# Nanobody designs against a Caudoviricetes coil containing protein

The target is a coil containing protein from unclassified Caudoviricetes, possibly a single domain of it.

Target sequence: MELFAKAVKSGLTFATERGRITPQDLWNLPLTGNNGFNLKTVSRELLKAVKVTQEEDLVTETNSVDASNQLRLEVIKFIIADKKEEKEINEKTLENKQKREQLLKLKAKKQGEAMEELSVEEIDAQLAALNS

Starting nanobody, numbered sequentially along its chain: QVQLQESGGGLVQAGGSLRLTCALSERTLNILTLGWFRQPPGKEREFVASLRILSGRTHYTDSVKGRFTISRDNAENTLYLQMNSLKTEDTAVYYCAARDVNLGGGPGEYDYWGQGTQVTVSS

A model of the two together, with the target as the first chain:
């Protein structure tokens, strides 16, 4: 539960080209596009910041800045994974809908072919039954 | 370390309802998705429903849509599956499962599994 709640309680914000945003604002960003205002760009910049900190201080333990950036990384990874999963589910749902429509068309065609196999006598008998 | 335990299975007549409960033994910070699966007699385990923790969004396999509802109680750390209008083909062992964001699985690949609870729907 509690990664997102931890981020909110900590007052965590994320650097973007439009200023610092909240975890909720981050969650509403698209994965890509939007003229670079997206999760791909924000996560890339965050990863750069994490790598720079690690390279500057290989000898000492993680400080509060490093701990906050690690929490940011955990939060954004969680959000990205959630959005990727939803995207895949939506794509599979659309694929299944299209396949269902194709199978229904095939079923209708097969039912029509069965009707065409009726003899003239069988058709005449059915027409006569309707007129009785 | 997450342990999942299902309960609420049993014998029910077709058209009836049953509510499955899945208790999670402890919270983890990194559970992305909770799900229900089932294994009908002599068949492979199959997806039933999922709930994404962050968004609250749900997904259902077509055969249960409109009849089953997945839900969660955050306070009790509990996942539910409400099963209405049950059919004999719903007979299966039902499993709850959880996906951890830090383990390497993709969508549909769950990391923690319960022991299962038997649901039998009679005509």
């Amino acid at each position: 539960m509690e990664l997102f709640a931890k981020a909110v309680k900590s007052g965590l914000t994320f650097a973007t080209e439009r200023g610092r945003i909240t975890p909720q604002d981050l969650w509403n960003l698209p994965l890509t596009g939007n003229n670079g205002f997206n999760l791909k760009t924000v996560s890339r910049e965050l990863l750069k910041a994490v790598k720079v900190t690690q390279e500057e201080d290989l000898v000492t333990e993680t400080n509060s800045v490093d701990a906050s950036n690690q929490l940011r990384l955990e939060v954004i990874k969680f959000i990205i994974a959630d959005k990727k999963e939803e995207k895949e589910i939506n794509e599979k749902t659309l694929e299944n809908k299209q396949k269902r429509e194709q199978l229904l068309k095939l079923k209708a065609k097969k039912q029509g072919e069965a009707m065409e196999e009726l003899s003239v006598e069988e058709i005449d008998a059915q027409l006569a039954a309707l007129n009785s | 370390q997450v342990q999942l335990q299902e309960s609420g299975g049993g014998l029910v007549q077709a058209g009836g309802s049953l509510r499955l409960t899945c208790a999670l033994s402890e919270r983890t910070l990194n559970i992305l998705t909770l799900g229900w699966f089932r294994q009908p007699p002599g068949k492979e385990r199959e997806f039933v429903a999922s709930l994404r923790i962050l968004s609250g969004r749900t997904h259902y396999t077509d055969s249960v849509k409109g009849r089953f509802t997945i839900s969660r109680d955050n306070a009790e750390n509990t996942l539910y599956l409400q099963m209405n209008s049950l059919k004999t083909e719903d007979t299966a062992v039902y499993y709850c499962a959880a996906r951890d964001v830090n383990l390497g699985g993709g969508p549909g690949e769950y990391d923690y599994w319960g022991q299962g609870t038997q649901v039998t729907v009679s005509s």

Every structure and binding outcome here is a computed prediction, with no experimental measurement behind it.

## Design 1: T28E

T28E in the binder's CDR1 ranked about level with the start. Neither sequence had a reliable placement on the target, so no contact could be assigned to threonine or glutamate. The start remained the best design so far.

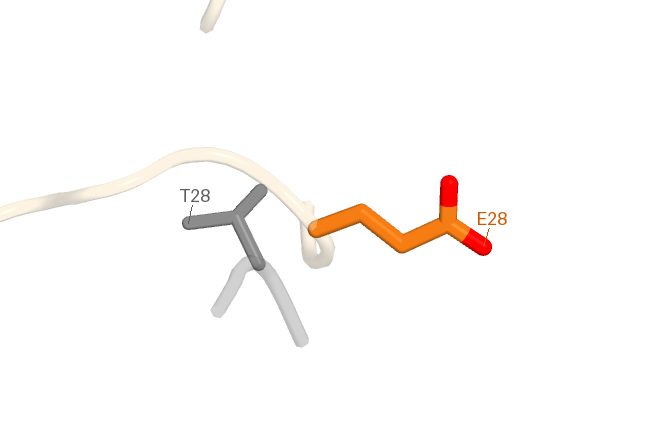
T28E, with the old side chain gray and the new one orange; target residues, blue in close-ups, are too distant to be drawn. These views use one predicted model apiece and draw its polar contacts as dashes; the discussion ignores those that don't recur across predictions.

## Design 2: R99Y, P107I

R99Y and P107I, both in CDR3, were computed to be unfavorable. They removed a positive charge and a backbone-constraining proline. The binding mode stayed uncertain, and both were dropped.

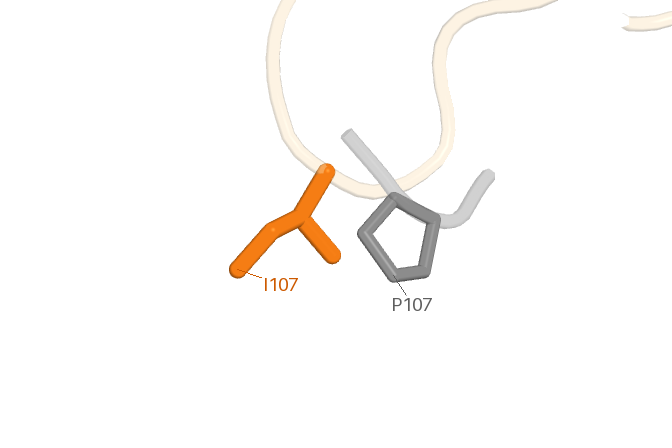
P107I, with the old binder laid onto the new pose and no target residue near enough to draw.

## Design 3: R52I, R99H

R52I in CDR2 with R99H in CDR3 ranked worse than the start. The binder gave up two arginines, but without a dependable pose the decline could not be traced to either.

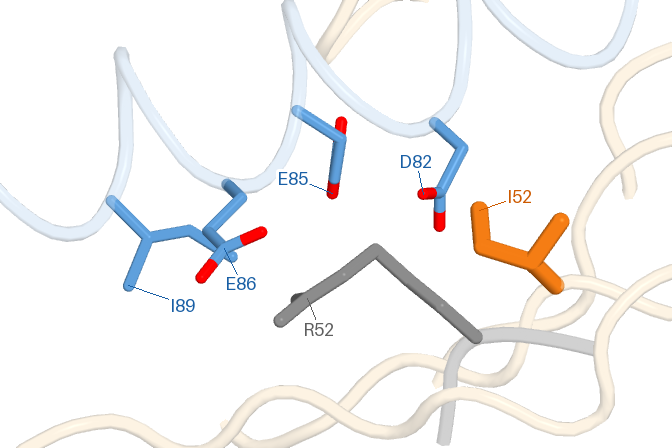
R52I beside target Asp82, Glu85, Glu86 and Ile89.

## Design 4: R52Y, P107E

The pairing of R52Y and P107E also ranked worse. It made the binder more negative by removing an arginine and adding a glutamate. No trustworthy contacts emerged to explain the result.

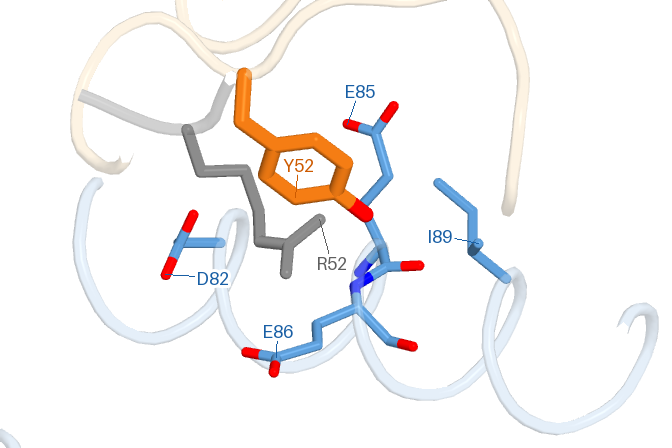
R52Y with target Asp82, Glu85, Glu86 and Ile89.

## Design 5: V101Q

V101Q was computed to be unfavorable. A small hydrophobic side chain in CDR3 became longer and polar, and the binder's placement remained unresolved.

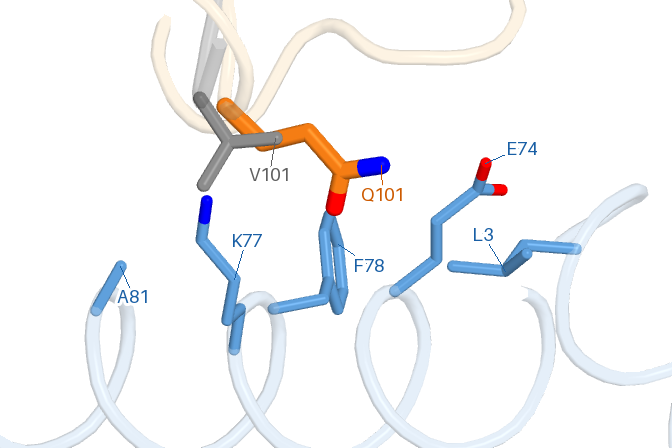
V101Q among target Leu3, Glu74, Lys77, Phe78 and Ala81.

## Design 6: L32H

With L32H, the binder ranked worse. A polar ring replaced an aliphatic side chain in CDR1, though no credible interface showed why that mattered.

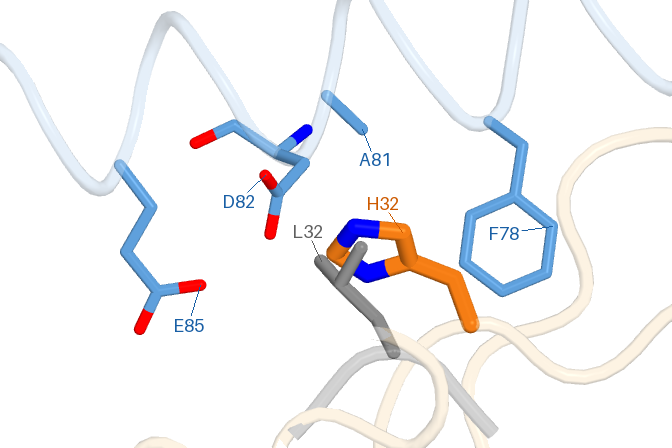
L32H near target Phe78, Ala81, Asp82 and Glu85.

## Design 7: L29E, N30G, T33S

L29E, N30G and T33S together ranked worse. These CDR1 edits added a charge and shortened two side chains, leaving the pose uncertain and their separate effects unknown. The start was still the best design so far.

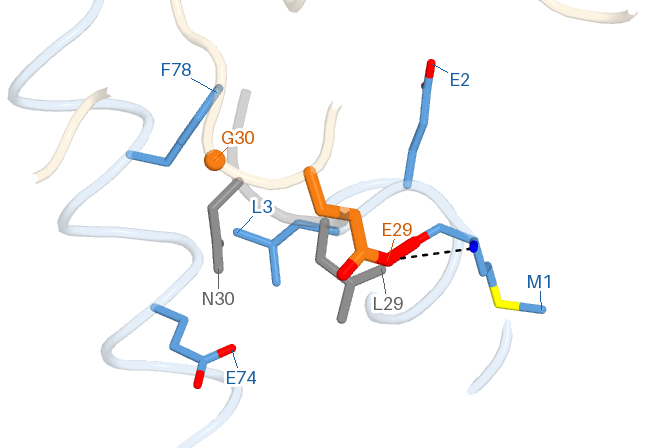
L29E and N30G with target Met1, Glu2, Leu3, Glu74 and Phe78.

## Design 8: L29E, L32I, G108Y

L29E, L32I and G108Y ranked far better than the start, and a well-defined pose appeared against a helical face of the target. In CDR1, Ile32 rested on target Phe78 and Ala81, a natural hydrophobic match, while Glu29 grazed target Phe78. In CDR3, Tyr108 just reached target Lys92.

These modest contacts did not explain so large a gain, and no single edit could be credited. All three were carried forward.

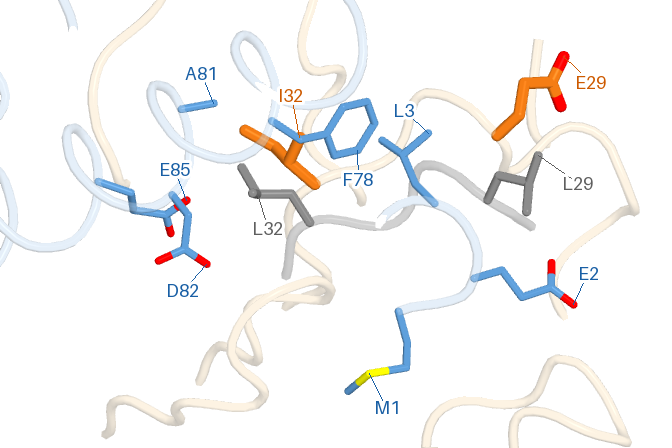
L32I and L29E with target Met1, Glu2, Leu3, Phe78, Ala81, Asp82 and Glu85.

## Design 9: R52E, R57G

The CDR2 edits R52E and R57G were computed to be strongly unfavorable against design 8. Binder Arg52 had formed salt bridges with target Asp82 and Glu86 and lain against Glu85 and Glu86. Binder Arg57 had also paired with target Glu86.

Afterward, the binder had no reliable placement. Removing two positive charges and bringing a negative one to this acidic patch probably undermined the interface. Both edits were discarded.

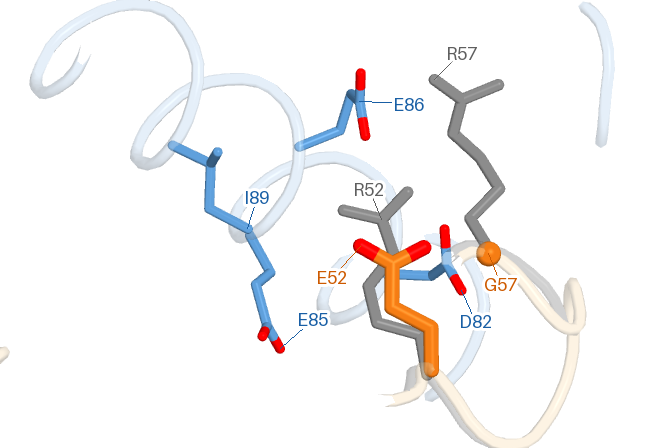
R52E and R57G, laid onto the earlier design's pose, with target Asp82, Glu85, Glu86 and Ile89.

## Design 10: N30P, P107Y

N30P with P107Y ranked worse than design 8. Binder Pro30 sat more fully against target Phe78 than asparagine had. Where binder Pro107 had rested on target Glu88, tyrosine covered Glu85, Glu88 and Ile89, and its backbone hydrogen-bonded to Glu88.

Elsewhere, binder Arg99 lost its salt bridge to target Glu88, and the backbone of binder Ser55 lost a hydrogen bond to target Asp82. Those losses may have outweighed the added packing, and neither edit was kept.

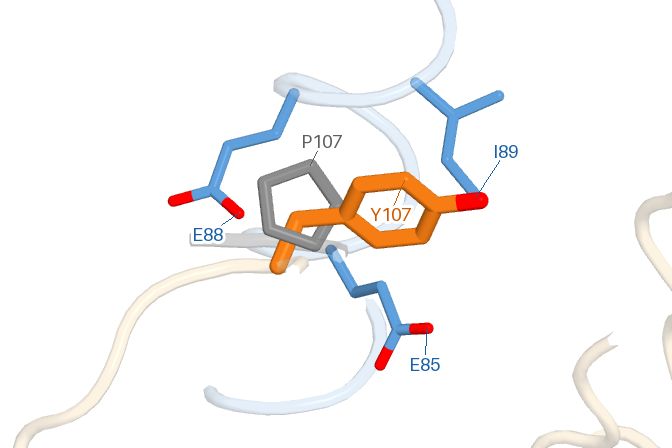
P107Y against target Glu85, Glu88 and Ile89.

## Design 11: I32L

I32L, restoring the original residue, ranked better than design 8. Isoleucine had contacted target Phe78 and Ala81, whereas leucine lay along Ala81, Asp82 and Glu85. Binder Arg52 gained a salt bridge to target Glu85, and binder His59 a hydrogen bond to target Glu86.

Leucine branches farther from the backbone, which may have let CDR2 settle closer to the acidic patch. This became the best design so far, showing that design 8's gain did not require Ile32.

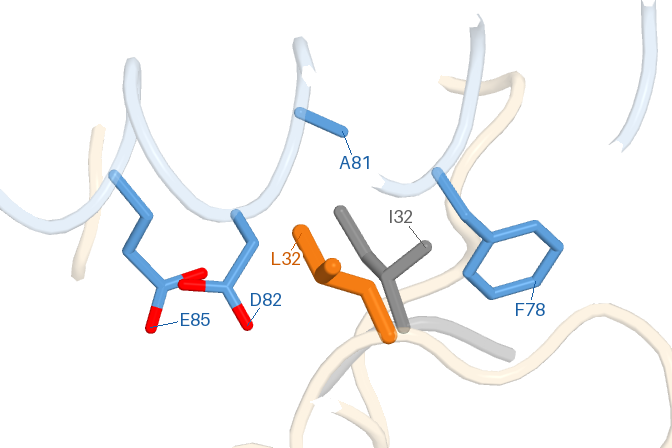
I32L with target Phe78, Ala81, Asp82 and Glu85.

## Design 12: E29L, Y108I

E29L plus Y108I ranked far worse than design 11, and the pose became unreliable. Binder Glu29 had only brushed target Phe78, and binder Tyr108 had skimmed target Ile89 and Lys92. Such light contacts did not account for the fall. One or both residues may instead have supported the shape of the binding loops, and both were retained.

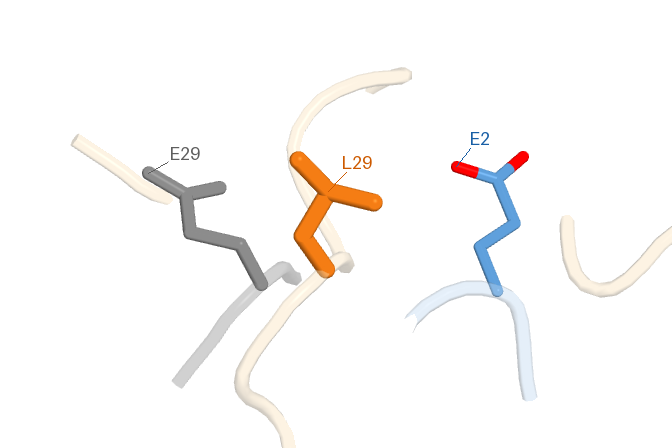
E29L near target Glu2.

## Design 13: R52L

On its own, R52L was computed to be strongly unfavorable. Binder Arg52 had lain against target Asp82, Glu85 and Glu86, forming salt bridges with all three. With leucine, no dependable pose remained. A shorter hydrocarbon side chain cannot pair with carboxylates, so arginine's charge and reach were probably central. Design 11 stayed in place.

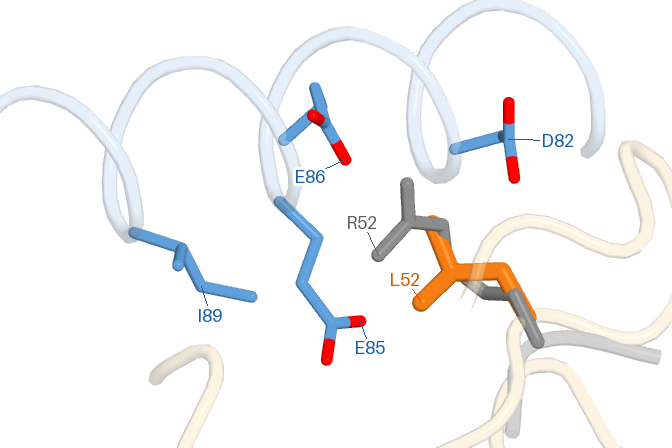
R52L facing target Asp82, Glu85, Glu86 and Ile89.

## Design 14: N30S, I31F, Y108I

N30S, I31F and Y108I ranked far worse than design 11, leaving the binding mode unresolved. Binder Asn30 and Ile31 had made only glancing contact with target Phe78, as had binder Tyr108 with target Ile89 and Lys92, too little to explain the drop. Y108I was shared with design 12, which suggested a role for the tyrosine without isolating it. All three edits were dropped.

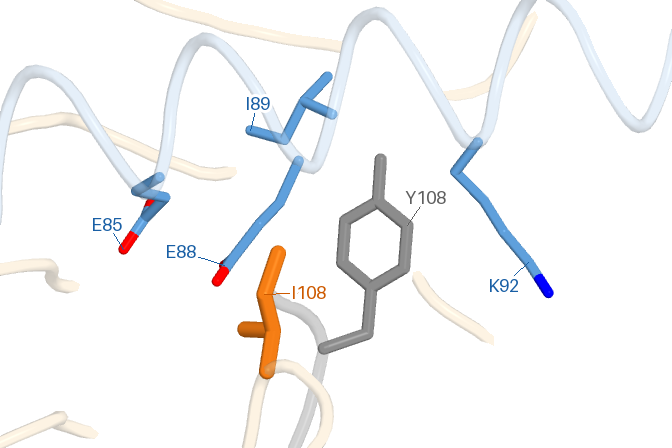
Y108I, laid onto the earlier design's pose, with target Glu85, Glu88, Ile89 and Lys92.

## Design 15: L54Y, G104I

L54Y in CDR2 and G104I in CDR3 were computed to be favorable against design 11. Binder Leu54 had contacted target Trp27, Phe78 and Ile79. Tyrosine kept Phe78 and reached Glu2, Leu3 and Phe4 near the target's N-terminus, a largely hydrophobic patch suited to an aromatic ring. Binder position 104 made no persistent contact before or after.

Binder Leu103 gained packing against target Ala81 and Lys84, and binder Arg52 a hydrogen bond to the backbone of target Asp82. Hydrogen bonds from the binder's Ser55 backbone to target Asp82 and from binder Asn102 to target Lys77 disappeared. Tyr54 offered the more direct explanation, but Ile104 could have reshaped CDR3. Both were carried forward.

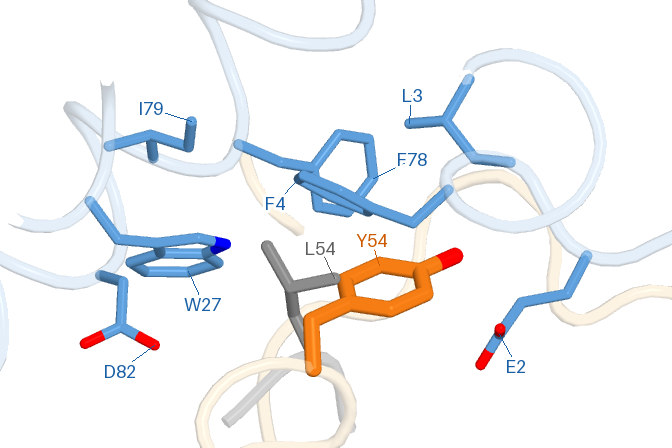
L54Y among target Glu2, Leu3, Phe4, Trp27, Phe78, Ile79 and Asp82.

## Design 16: R52N

R52N ranked worse than design 15. Binder Arg52's packing and salt bridges with target Asp82, Glu85 and Glu86 gave way to hydrogen bonding with Asp82 alone. Binder Tyr54 also lost contact with target Glu2, and binder Pro107 with target Ile89. Asparagine was polar enough to engage the patch but apparently too short and uncharged to span it, so arginine stayed.

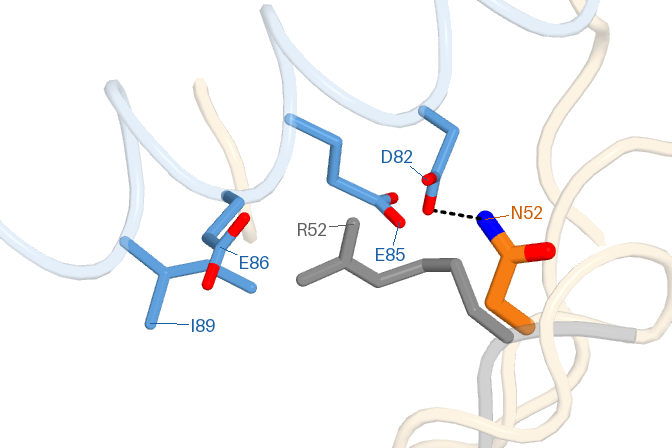
R52N beside target Asp82, Glu85, Glu86 and Ile89.

## The best design overall

Design 15 was the overall best, carrying L29E, L54Y, G104I and G108Y. It ranked far better than the start and had a confidently predicted interface.

Final sequence: QVQLQESGGGLVQAGGSLRLTCALSERTENILTLGWFRQPPGKEREFVASLRIYSGRTHYTDSVKGRFTISRDNAENTLYLQMNSLKTEDTAVYYCAARDVNLIGGPYEYDYWGQGTQVTVSS

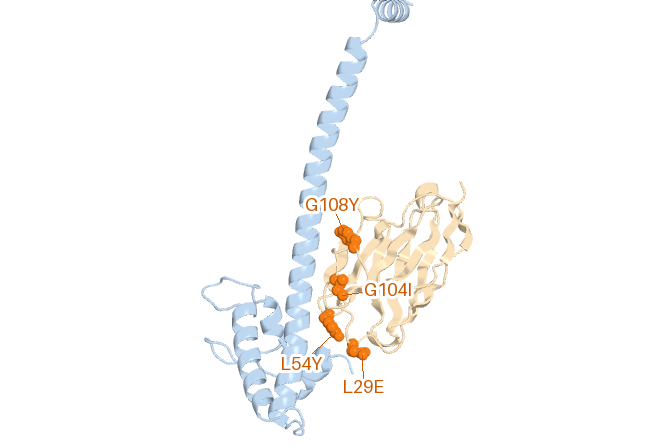
The final complex, with the target pale blue, the binder pale orange and side chains that differ from the start as orange spheres.

## What this target wants from a binder

The predictions favored positive and hydrogen-bonding side chains along the target's acidic helix. Binder Arg52 had the clearest support, bridging target Asp82, Glu85 and Glu86. Binder Arg99 paired with target Glu85 and Glu88, and binder Arg57 lay against Glu86. The binder's Thr33, Ser55 and His59 hydrogen-bonded to target Glu85, Asp82 and Glu86, respectively.

Around these charges, the models favored hydrophobic packing. Leucine outranked isoleucine at binder position 32, over target Ala81, while aromatic Tyr54 covered target Leu3, Phe4 and Phe78. From CDR3, Val101 met target Lys77 and Phe78, Leu103 met target Ala81 and Lys84, and Pro107 met target Glu88, Ile89 and Lys92.

The predictions argued against shortening or neutralizing binder Arg52, and against adding bulk at the expense of existing salt bridges. They also favored keeping binder Glu29 and Tyr108 together, although neither was tested alone and their contacts were slight.